Student: What surface does the binder cover on this target, a DUF3106 domain-containing protein from Alteromonadales?

The target sequence: MKIRFAFLSLFIVVRGAVAASELGPPEGVSEEDWKAYLNLKKDRKAMLKKRFENELRIAPPLPPWKKHPDHQSGSMFWRMGVGEEYLTDYFSVYLKYASDDELKAYKLKYPAPRGWQDWYKEN

The starting minibinder: MSLFEIIKELLKYFYETKNYILYYIVYKIFKILAFLFGEGDEYDKFLKNNSDKIEDAKLFVYILFKKQ

Predicted complex (target, then binder):
């Protein structure tokens, strides 16, 4: 109880201070490690965008309930390994980068069952 | 404020402050707690909305620990 309120109060104060000094690596992180992180992040993002353009746009991925129908939403399958990867690196990527027209056609072709409908909601 | 709302606020705070190690730790805790409390839908919604941030934190942790 008191710890939760203390975290929220500290959270607000630290957020303001960090916003004022956004430009360097975080405290305790070397410039070299920070640059390596930023480069890896950029390369990963570019790789996922290329995956959309070169693979997923051309052949849209089956949604999770079609790709692995034996694994319900919310199960541990989707929290690790190939299940998690499918959600984050394939299904999510298609939903993120597909045009409005492509998404409309995709959602019509693959209606979301109960447990998966939130994936089609924006926000 | 529910436990999962507090966890999500902590995750938001740790990401915004570039505390990606604590973000990753709290994320792993959230993943486990959502399973234990039968809140898989809360985890799935979070994963959908935060996959980029989760990946950022994973990459940061990998840089700091895999390199060394």
């Amino acid at each position: 109880m008191k710890i939760r309120f203390a975290f929220l109060s500290l959270f607000i104060v630290v957020r303001g201070a960090v916003a004022a000094s956004e430009l360097g690596p975080p405290e305790g992180v070397s410039e070299e490690d920070w640059k390596a992180y930023l480069n890896l992040k950029k390369d990963r993002k570019a790789m996922l965008k290329k995956r959309f353009e070169n693979e997923l746009r051309i052949a849209p991925p089956l949604p999770p309930w079609k790709k692995h129908p034996d694994h319900q939403s919310g199960s541990m399958f989707w929290r690790m390994g190939v299940g998690e990867e499918y959600l984050t690196d394939y299904f999510s990527v298609y939903l993120k980068y597909a045009s409005d027209d492509e998404l409309k056609a995709y959602k019509l072709k693959y209606p979301a069952p109960r447990g998966w409908q939130d994936w089609y909601k924006e926000n | 404020m529910s436990l999962f709302e507090i966890i999500k606020e902590l995750l938001k705070y740790f990401y915004e402050t570039k505390n990606y190690i604590l973000y990753y730790i709290v994320y792993k805790i959230f993943k486990i707690l959502a399973f234990l409390f039968g809140e898989g839908d809360e985890y799935d919604k979070f994963l959908k909305n935060n996959s980029d941030k989760i990946e950022d934190a994973k990459l940061f942790v990998y840089i700091l620990f895999k390199k060394q």

Tutor: A mostly helical surface, running from the target's W34 and Y37, past R44, to R79, T88 and W119. The binder meets it mainly with helices 2 and 3. The structures here are models, so every effect on binding is computed rather than measured.

Student: What does K to G at position 18, in a binder loop, do?

Tutor: It is predicted to be severely damaging. Lysine hydrogen-bonds to the backbone of the target's G24 and rests against P26 and W34. Glycine has no side chain to do either, and the mutant has no reliable bound arrangement.

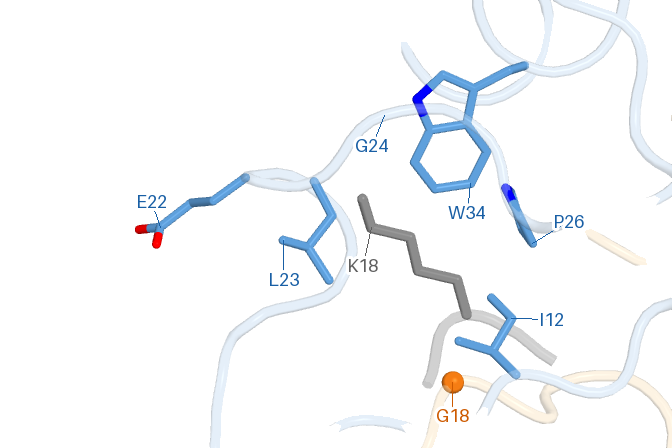
K to G at position 18 near the target's G24, P26 and W34, with the old side chain gray, the new orange and target residues blue. The close-ups each come from a single predicted structure, whose polar contacts are dashed; the text goes by what most predictions agree on, which may be fewer bonds.

Student: And I to V at position 63, in helix 3?

Tutor: That is predicted to be tolerated. The shorter valine still touches the target's D33, A36 and Y37 but no longer reaches L40, a contact that seems dispensable. The starting design remains the best design so far.

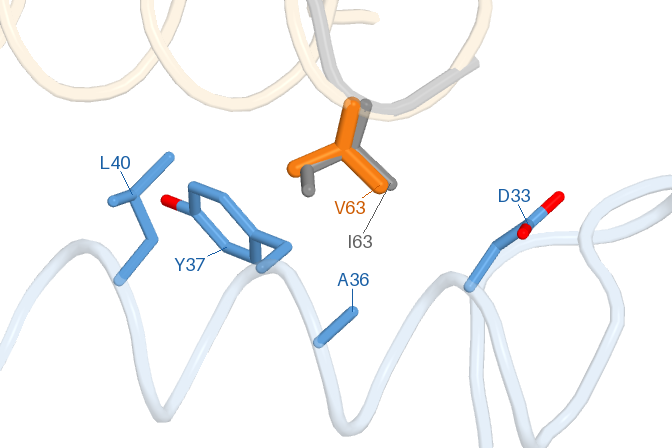
I to V at position 63, with the target's D33, A36, Y37 and L40.

Student: How about E to L at position 55, on the same helix?

Tutor: The mutant ranks lower. Glutamate forms a salt bridge with the target's R44, while leucine touches T88 instead. The binder's K58 also loses its bridge to the target's E84, and its L59 loses Y37. A hydrocarbon probably cannot make up for the missing charge pair.

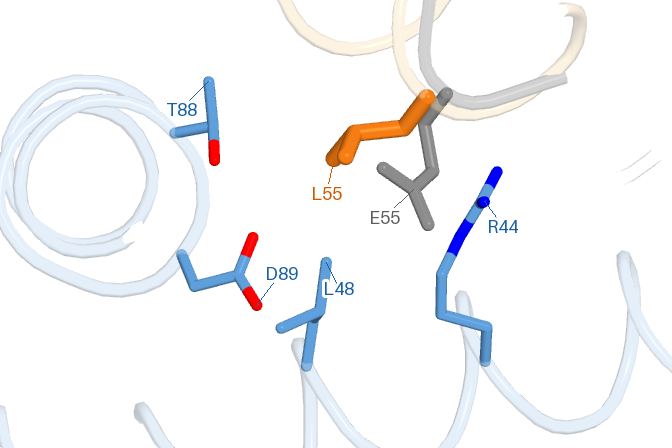
E to L at position 55, with the target's R44 and T88.

Student: What about K to M at position 31, in helix 2?

Tutor: It scores about level with the best design so far. Methionine still leans on the target's R79, but gives up lysine's hydrogen bond to that residue's backbone and its salt bridge with E84. Those polar links appear optional.

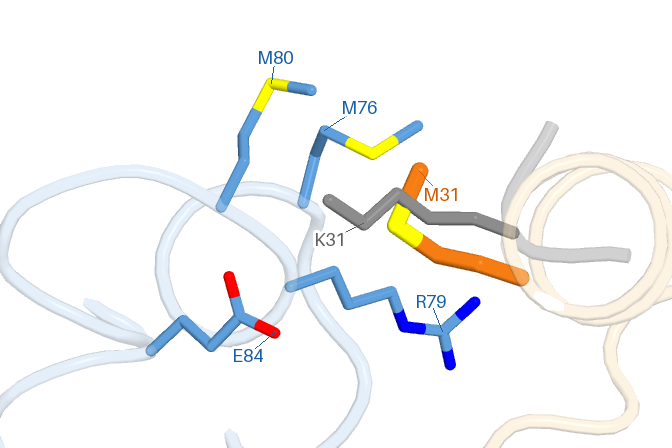
K to M at position 31, with the target's R79 and E84.

Student: What happens with F to G at position 60, in helix 3?

Tutor: It is expected to be a much weaker binder. The ring nestles against the target's V29, W34 and Y37, whereas glycine only grazes Y37. Emptying that hydrophobic patch is the likely cost, and glycine may also loosen the helix.

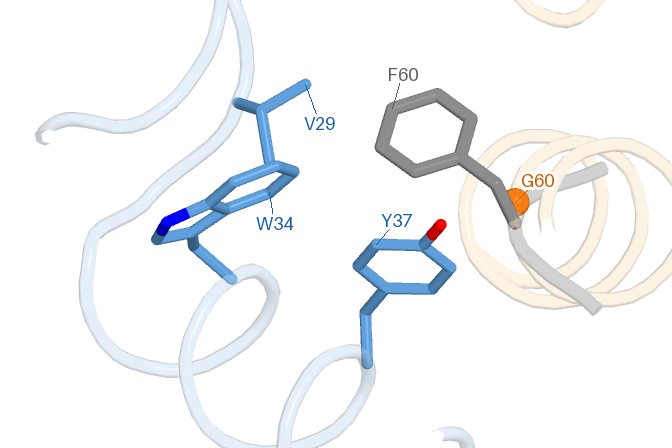
F to G at position 60, with the target's V29, W34 and Y37.

Student: And D to I at position 41, early in that helix?

Tutor: The ranking hardly moves. Aspartate only brushes the target's S73 and G115, and isoleucine is just as marginal beside S73 and G74, so there seems little to lose or gain.

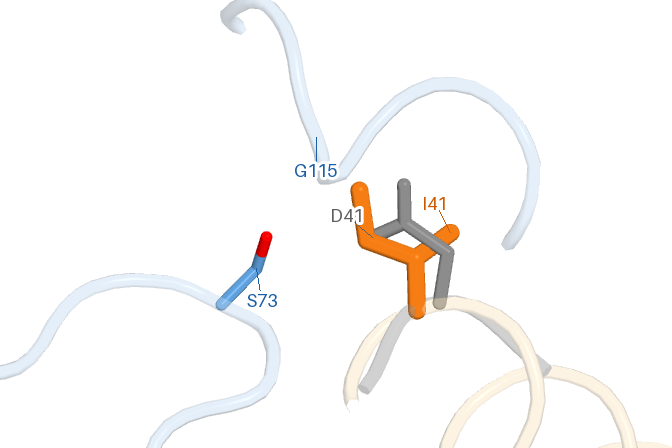
D to I at position 41, with the target's S73 and G115.

Student: How does K to L at position 45 fare, one turn along?

Tutor: It is predicted to be neutral. Both side chains only skim the target's D118, so lysine has no firm charge pair to give up.

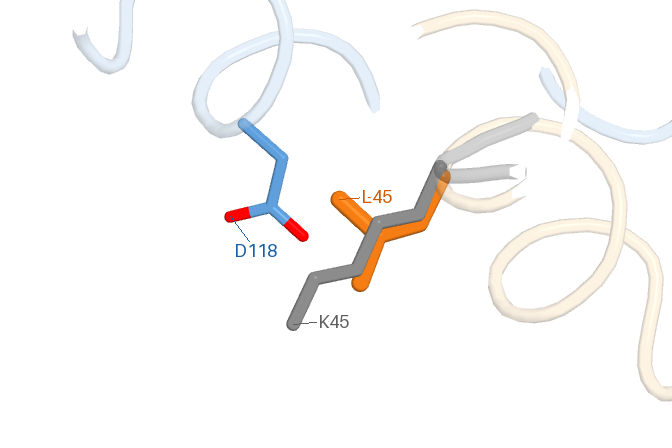
K to L at position 45, with the target's D118.

Student: And its neighbor, D to I at position 44?

Tutor: This ranks about the same. Aspartate's hydrogen bond to the backbone of the target's G74 gives way to packing against S73, W78, W116 and W119, and the binder's K58 loses its salt bridge. Gains and losses may cancel.

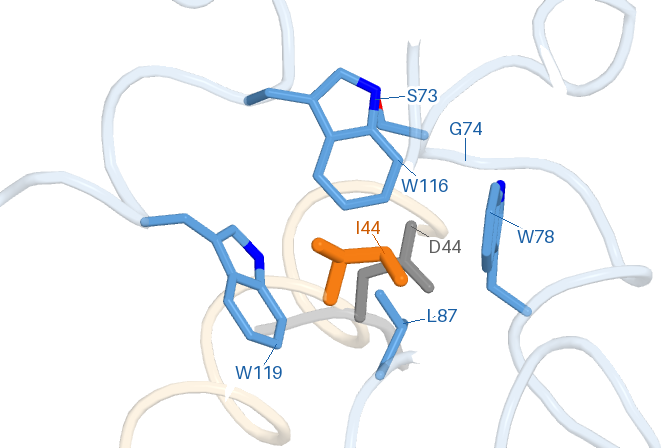
D to I at position 44, with the target's S73, G74, W78, W116 and W119.

Student: What does G to D at position 40 do, at the start of helix 3?

Tutor: It is predicted to be tolerated, without benefit. Where glycine makes little contact, aspartate touches the target's G74 and pairs with R79. However, the binder's D44 loses its hydrogen bond and its K58 loses its salt bridge, which may offset the new pair.

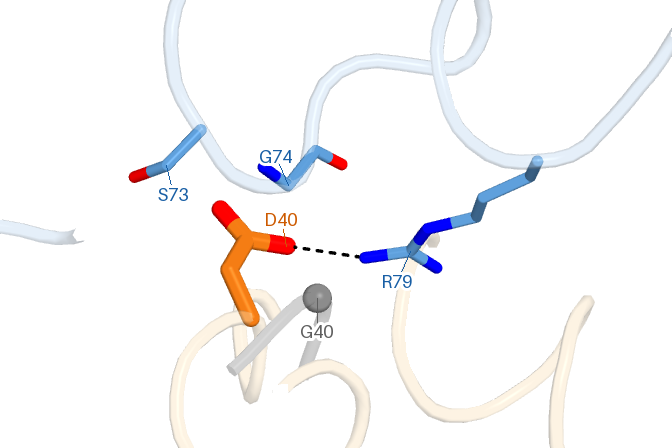
G to D at position 40, with the target's G74 and R79.

Student: Back in the loop, what about K to L at position 18?

Tutor: It is a far poorer predicted binder, with no dependable placement on the target. Leucine offers bulk but cannot donate lysine's hydrogen bond to the target's G24. Taken with glycine, this suggests the site needs lysine's reach, its charged tip, or both.

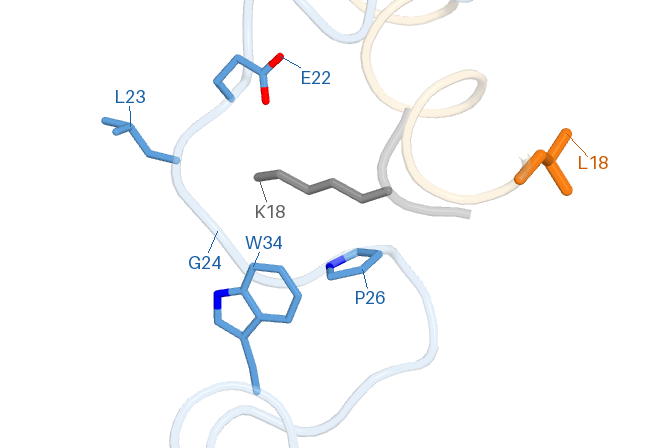
K to L at position 18, overlaid on the earlier design's pose, with the target's G24, P26 and W34.

Student: And Y to M at position 27, in helix 2?

Tutor: Predicted binding is essentially unchanged. Tyrosine's hydrogen bond to the target's E84 disappears and methionine finds no lasting partner, so that bond seems to matter little. We still build on the starting design.

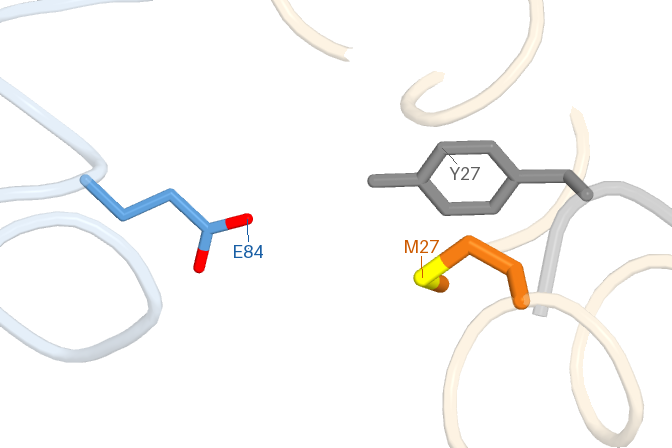
Y to M at position 27, with the target's E84.

Student: How about A to T at position 34, further along that helix?

Tutor: It is predicted to be advantageous, and becomes the best design so far. Alanine scarcely reaches the target's R79, while threonine, with its hydroxyl, hydrogen-bonds to it. That probably explains the gain, even though the binder's Y27 and K58 both lose their links to the target's E84.

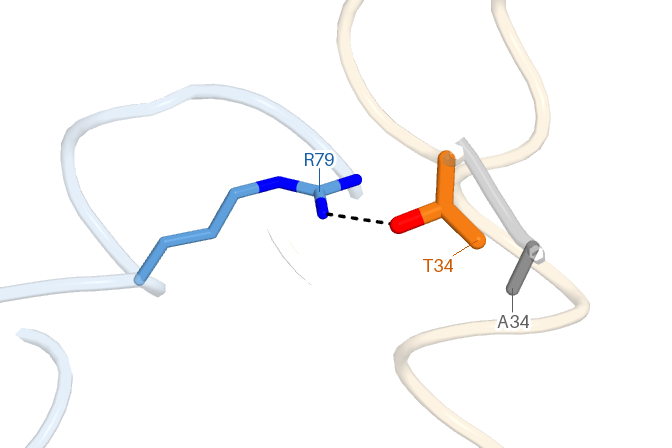
A to T at position 34, with the target's R79.

Student: With T34 in the binder, what does L to F at position 47 do in helix 3?

Tutor: The mutant scores above the best design so far and replaces it. Phenylalanine keeps leucine's contacts with the target's L87, T88 and W119 and extends to E84, while the binder's K48 now meets D118. The broad ring likely fills this site more completely.

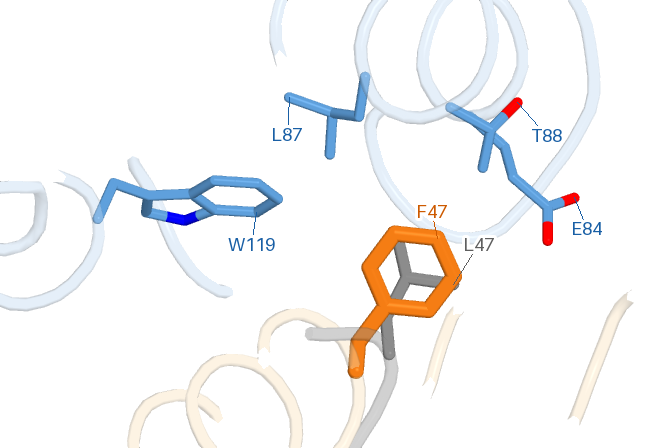
L to F at position 47, with the target's E84, L87, T88 and W119.

Student: From there, what about F to M at position 47?

Tutor: That is expected to be a weaker binder, so phenylalanine stays. Of the ring's partners on the target, methionine retains only T88. A slim, flexible chain apparently covers this surface less well.

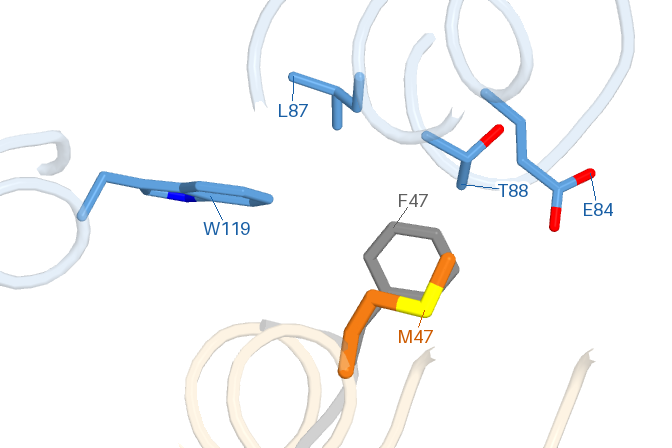
F to M at position 47, with the target's E84, L87, T88 and W119.

Student: And E to H at position 55?

Tutor: It scores below the best design so far. Histidine still touches the target's R44 and hydrogen-bonds to it, but the salt bridge goes, as does the contact between the binder's L59 and the target's K41. Together with leucine, this points to a need for negative charge here.

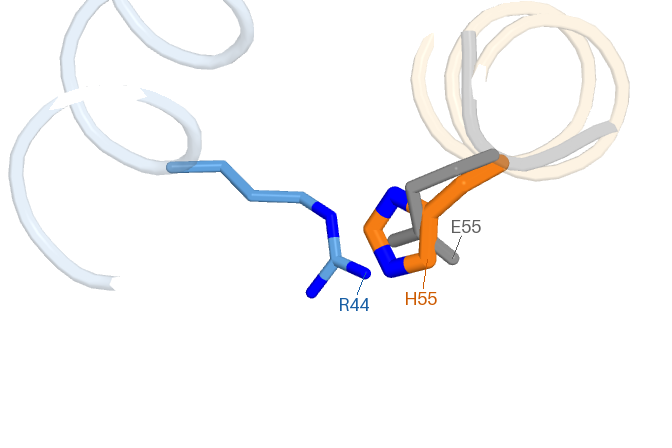
E to H at position 55, with the target's R44.

Student: What comes of L to F at position 22, in helix 2?

Tutor: It ranks alongside the best design so far. Neither residue stays in contact with the target, so the ring seems to have nothing to engage.

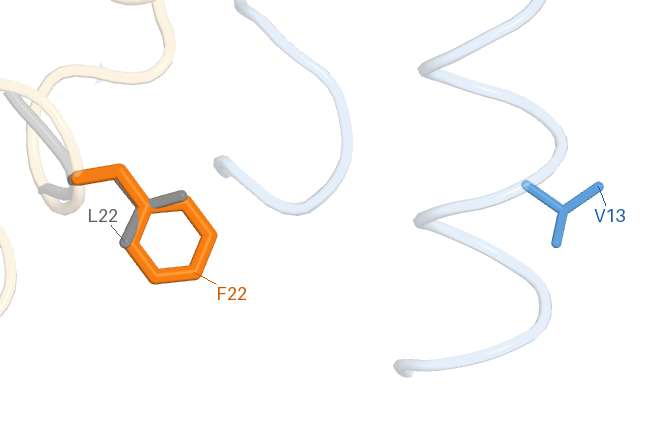
L to F at position 22, with the target's V13.

Student: And S to I at position 51, in helix 3?

Tutor: This is a better predicted binder, and is carried forward with T34 and F47. Serine has no steady partner, whereas isoleucine settles against the target's T88 and W119, likely extending the hydrophobic patch around the binder's F47. That seems to outweigh the binder's E55 now lying near the target's similarly charged E84.

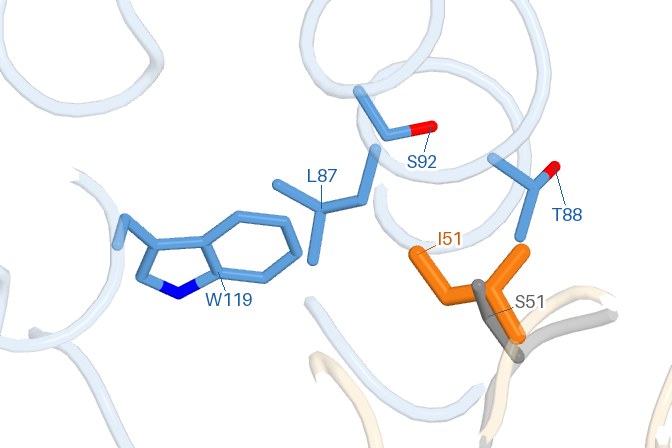
S to I at position 51, with the target's T88 and W119.

Student: How does D to F at position 44 compare?

Tutor: It ranks about even, so aspartate stays. The ring trades the hydrogen bond to the target's G74 for contacts with S73, W78, L87, W116 and W119. As with isoleucine here, wider contact brings no clear gain, perhaps because it only repays the lost bond.

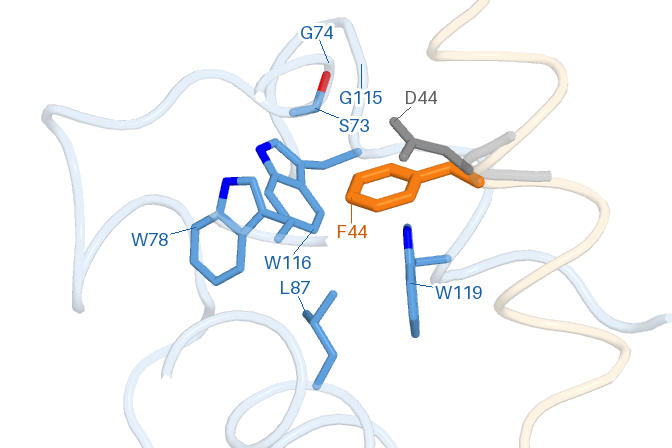
D to F at position 44, with the target's S73, G74, W78, L87, W116 and W119.

Student: What about K to D at position 31, in helix 2?

Tutor: The charge reversal is predicted to be tolerated, but is not kept. The binder's backbone still hydrogen-bonds to the target's R79, and a salt bridge to that arginine replaces lysine's other contacts with it. Given the methionine result too, this position seems permissive.

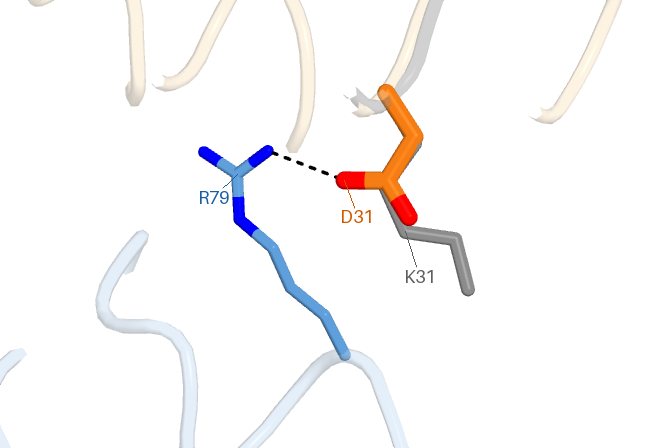
K to D at position 31, with the earlier binder overlaid on the new pose, beside the target's R79.

Student: Which design comes out best overall?

Tutor: The one combining A to T at position 34, L to F at position 47 and S to I at position 51. It ranks far higher than the start, and its interface is predicted with confidence.

Its sequence: MSLFEIIKELLKYFYETKNYILYYIVYKIFKILTFLFGEGDEYDKFFKNNIDKIEDAKLFVYILFKKQ

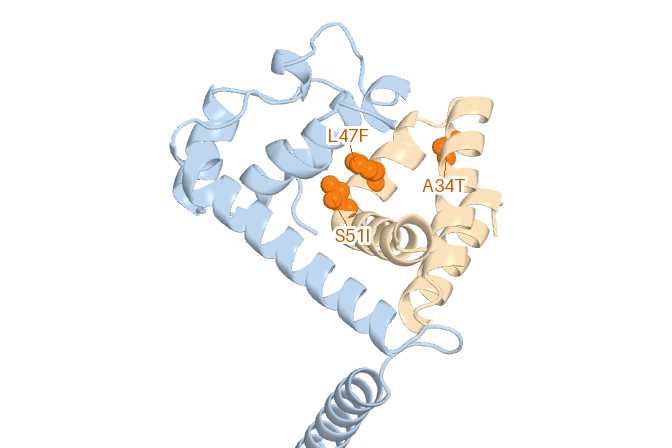
The final complex, with the target pale blue, the binder pale orange and side chains that differ from the start as orange spheres.

Student: So what does this target want from a binder?

Tutor: The predictions favor two hydrophobic anchors: the binder's F60 against the target's V29, W34 and Y37, and an aromatic ring at binder position 47, backed by isoleucine at 51, against the target's T88 and W119. They also favor lysine at binder position 18 beside the target's P26 and W34, a negative charge at 55 facing the target's R44, and a small hydrogen-bonding side chain at 34 for the target's R79.

They disfavor glycine or leucine at binder position 18, glycine at 60, methionine at 47 and removing the charge at 55. Binder positions 22, 27, 31, 40, 41, 44, 45 and 63 accept the mutations tried with no clear predicted gain, so an extra contact or salt bridge is not in itself a reason to expect stronger binding.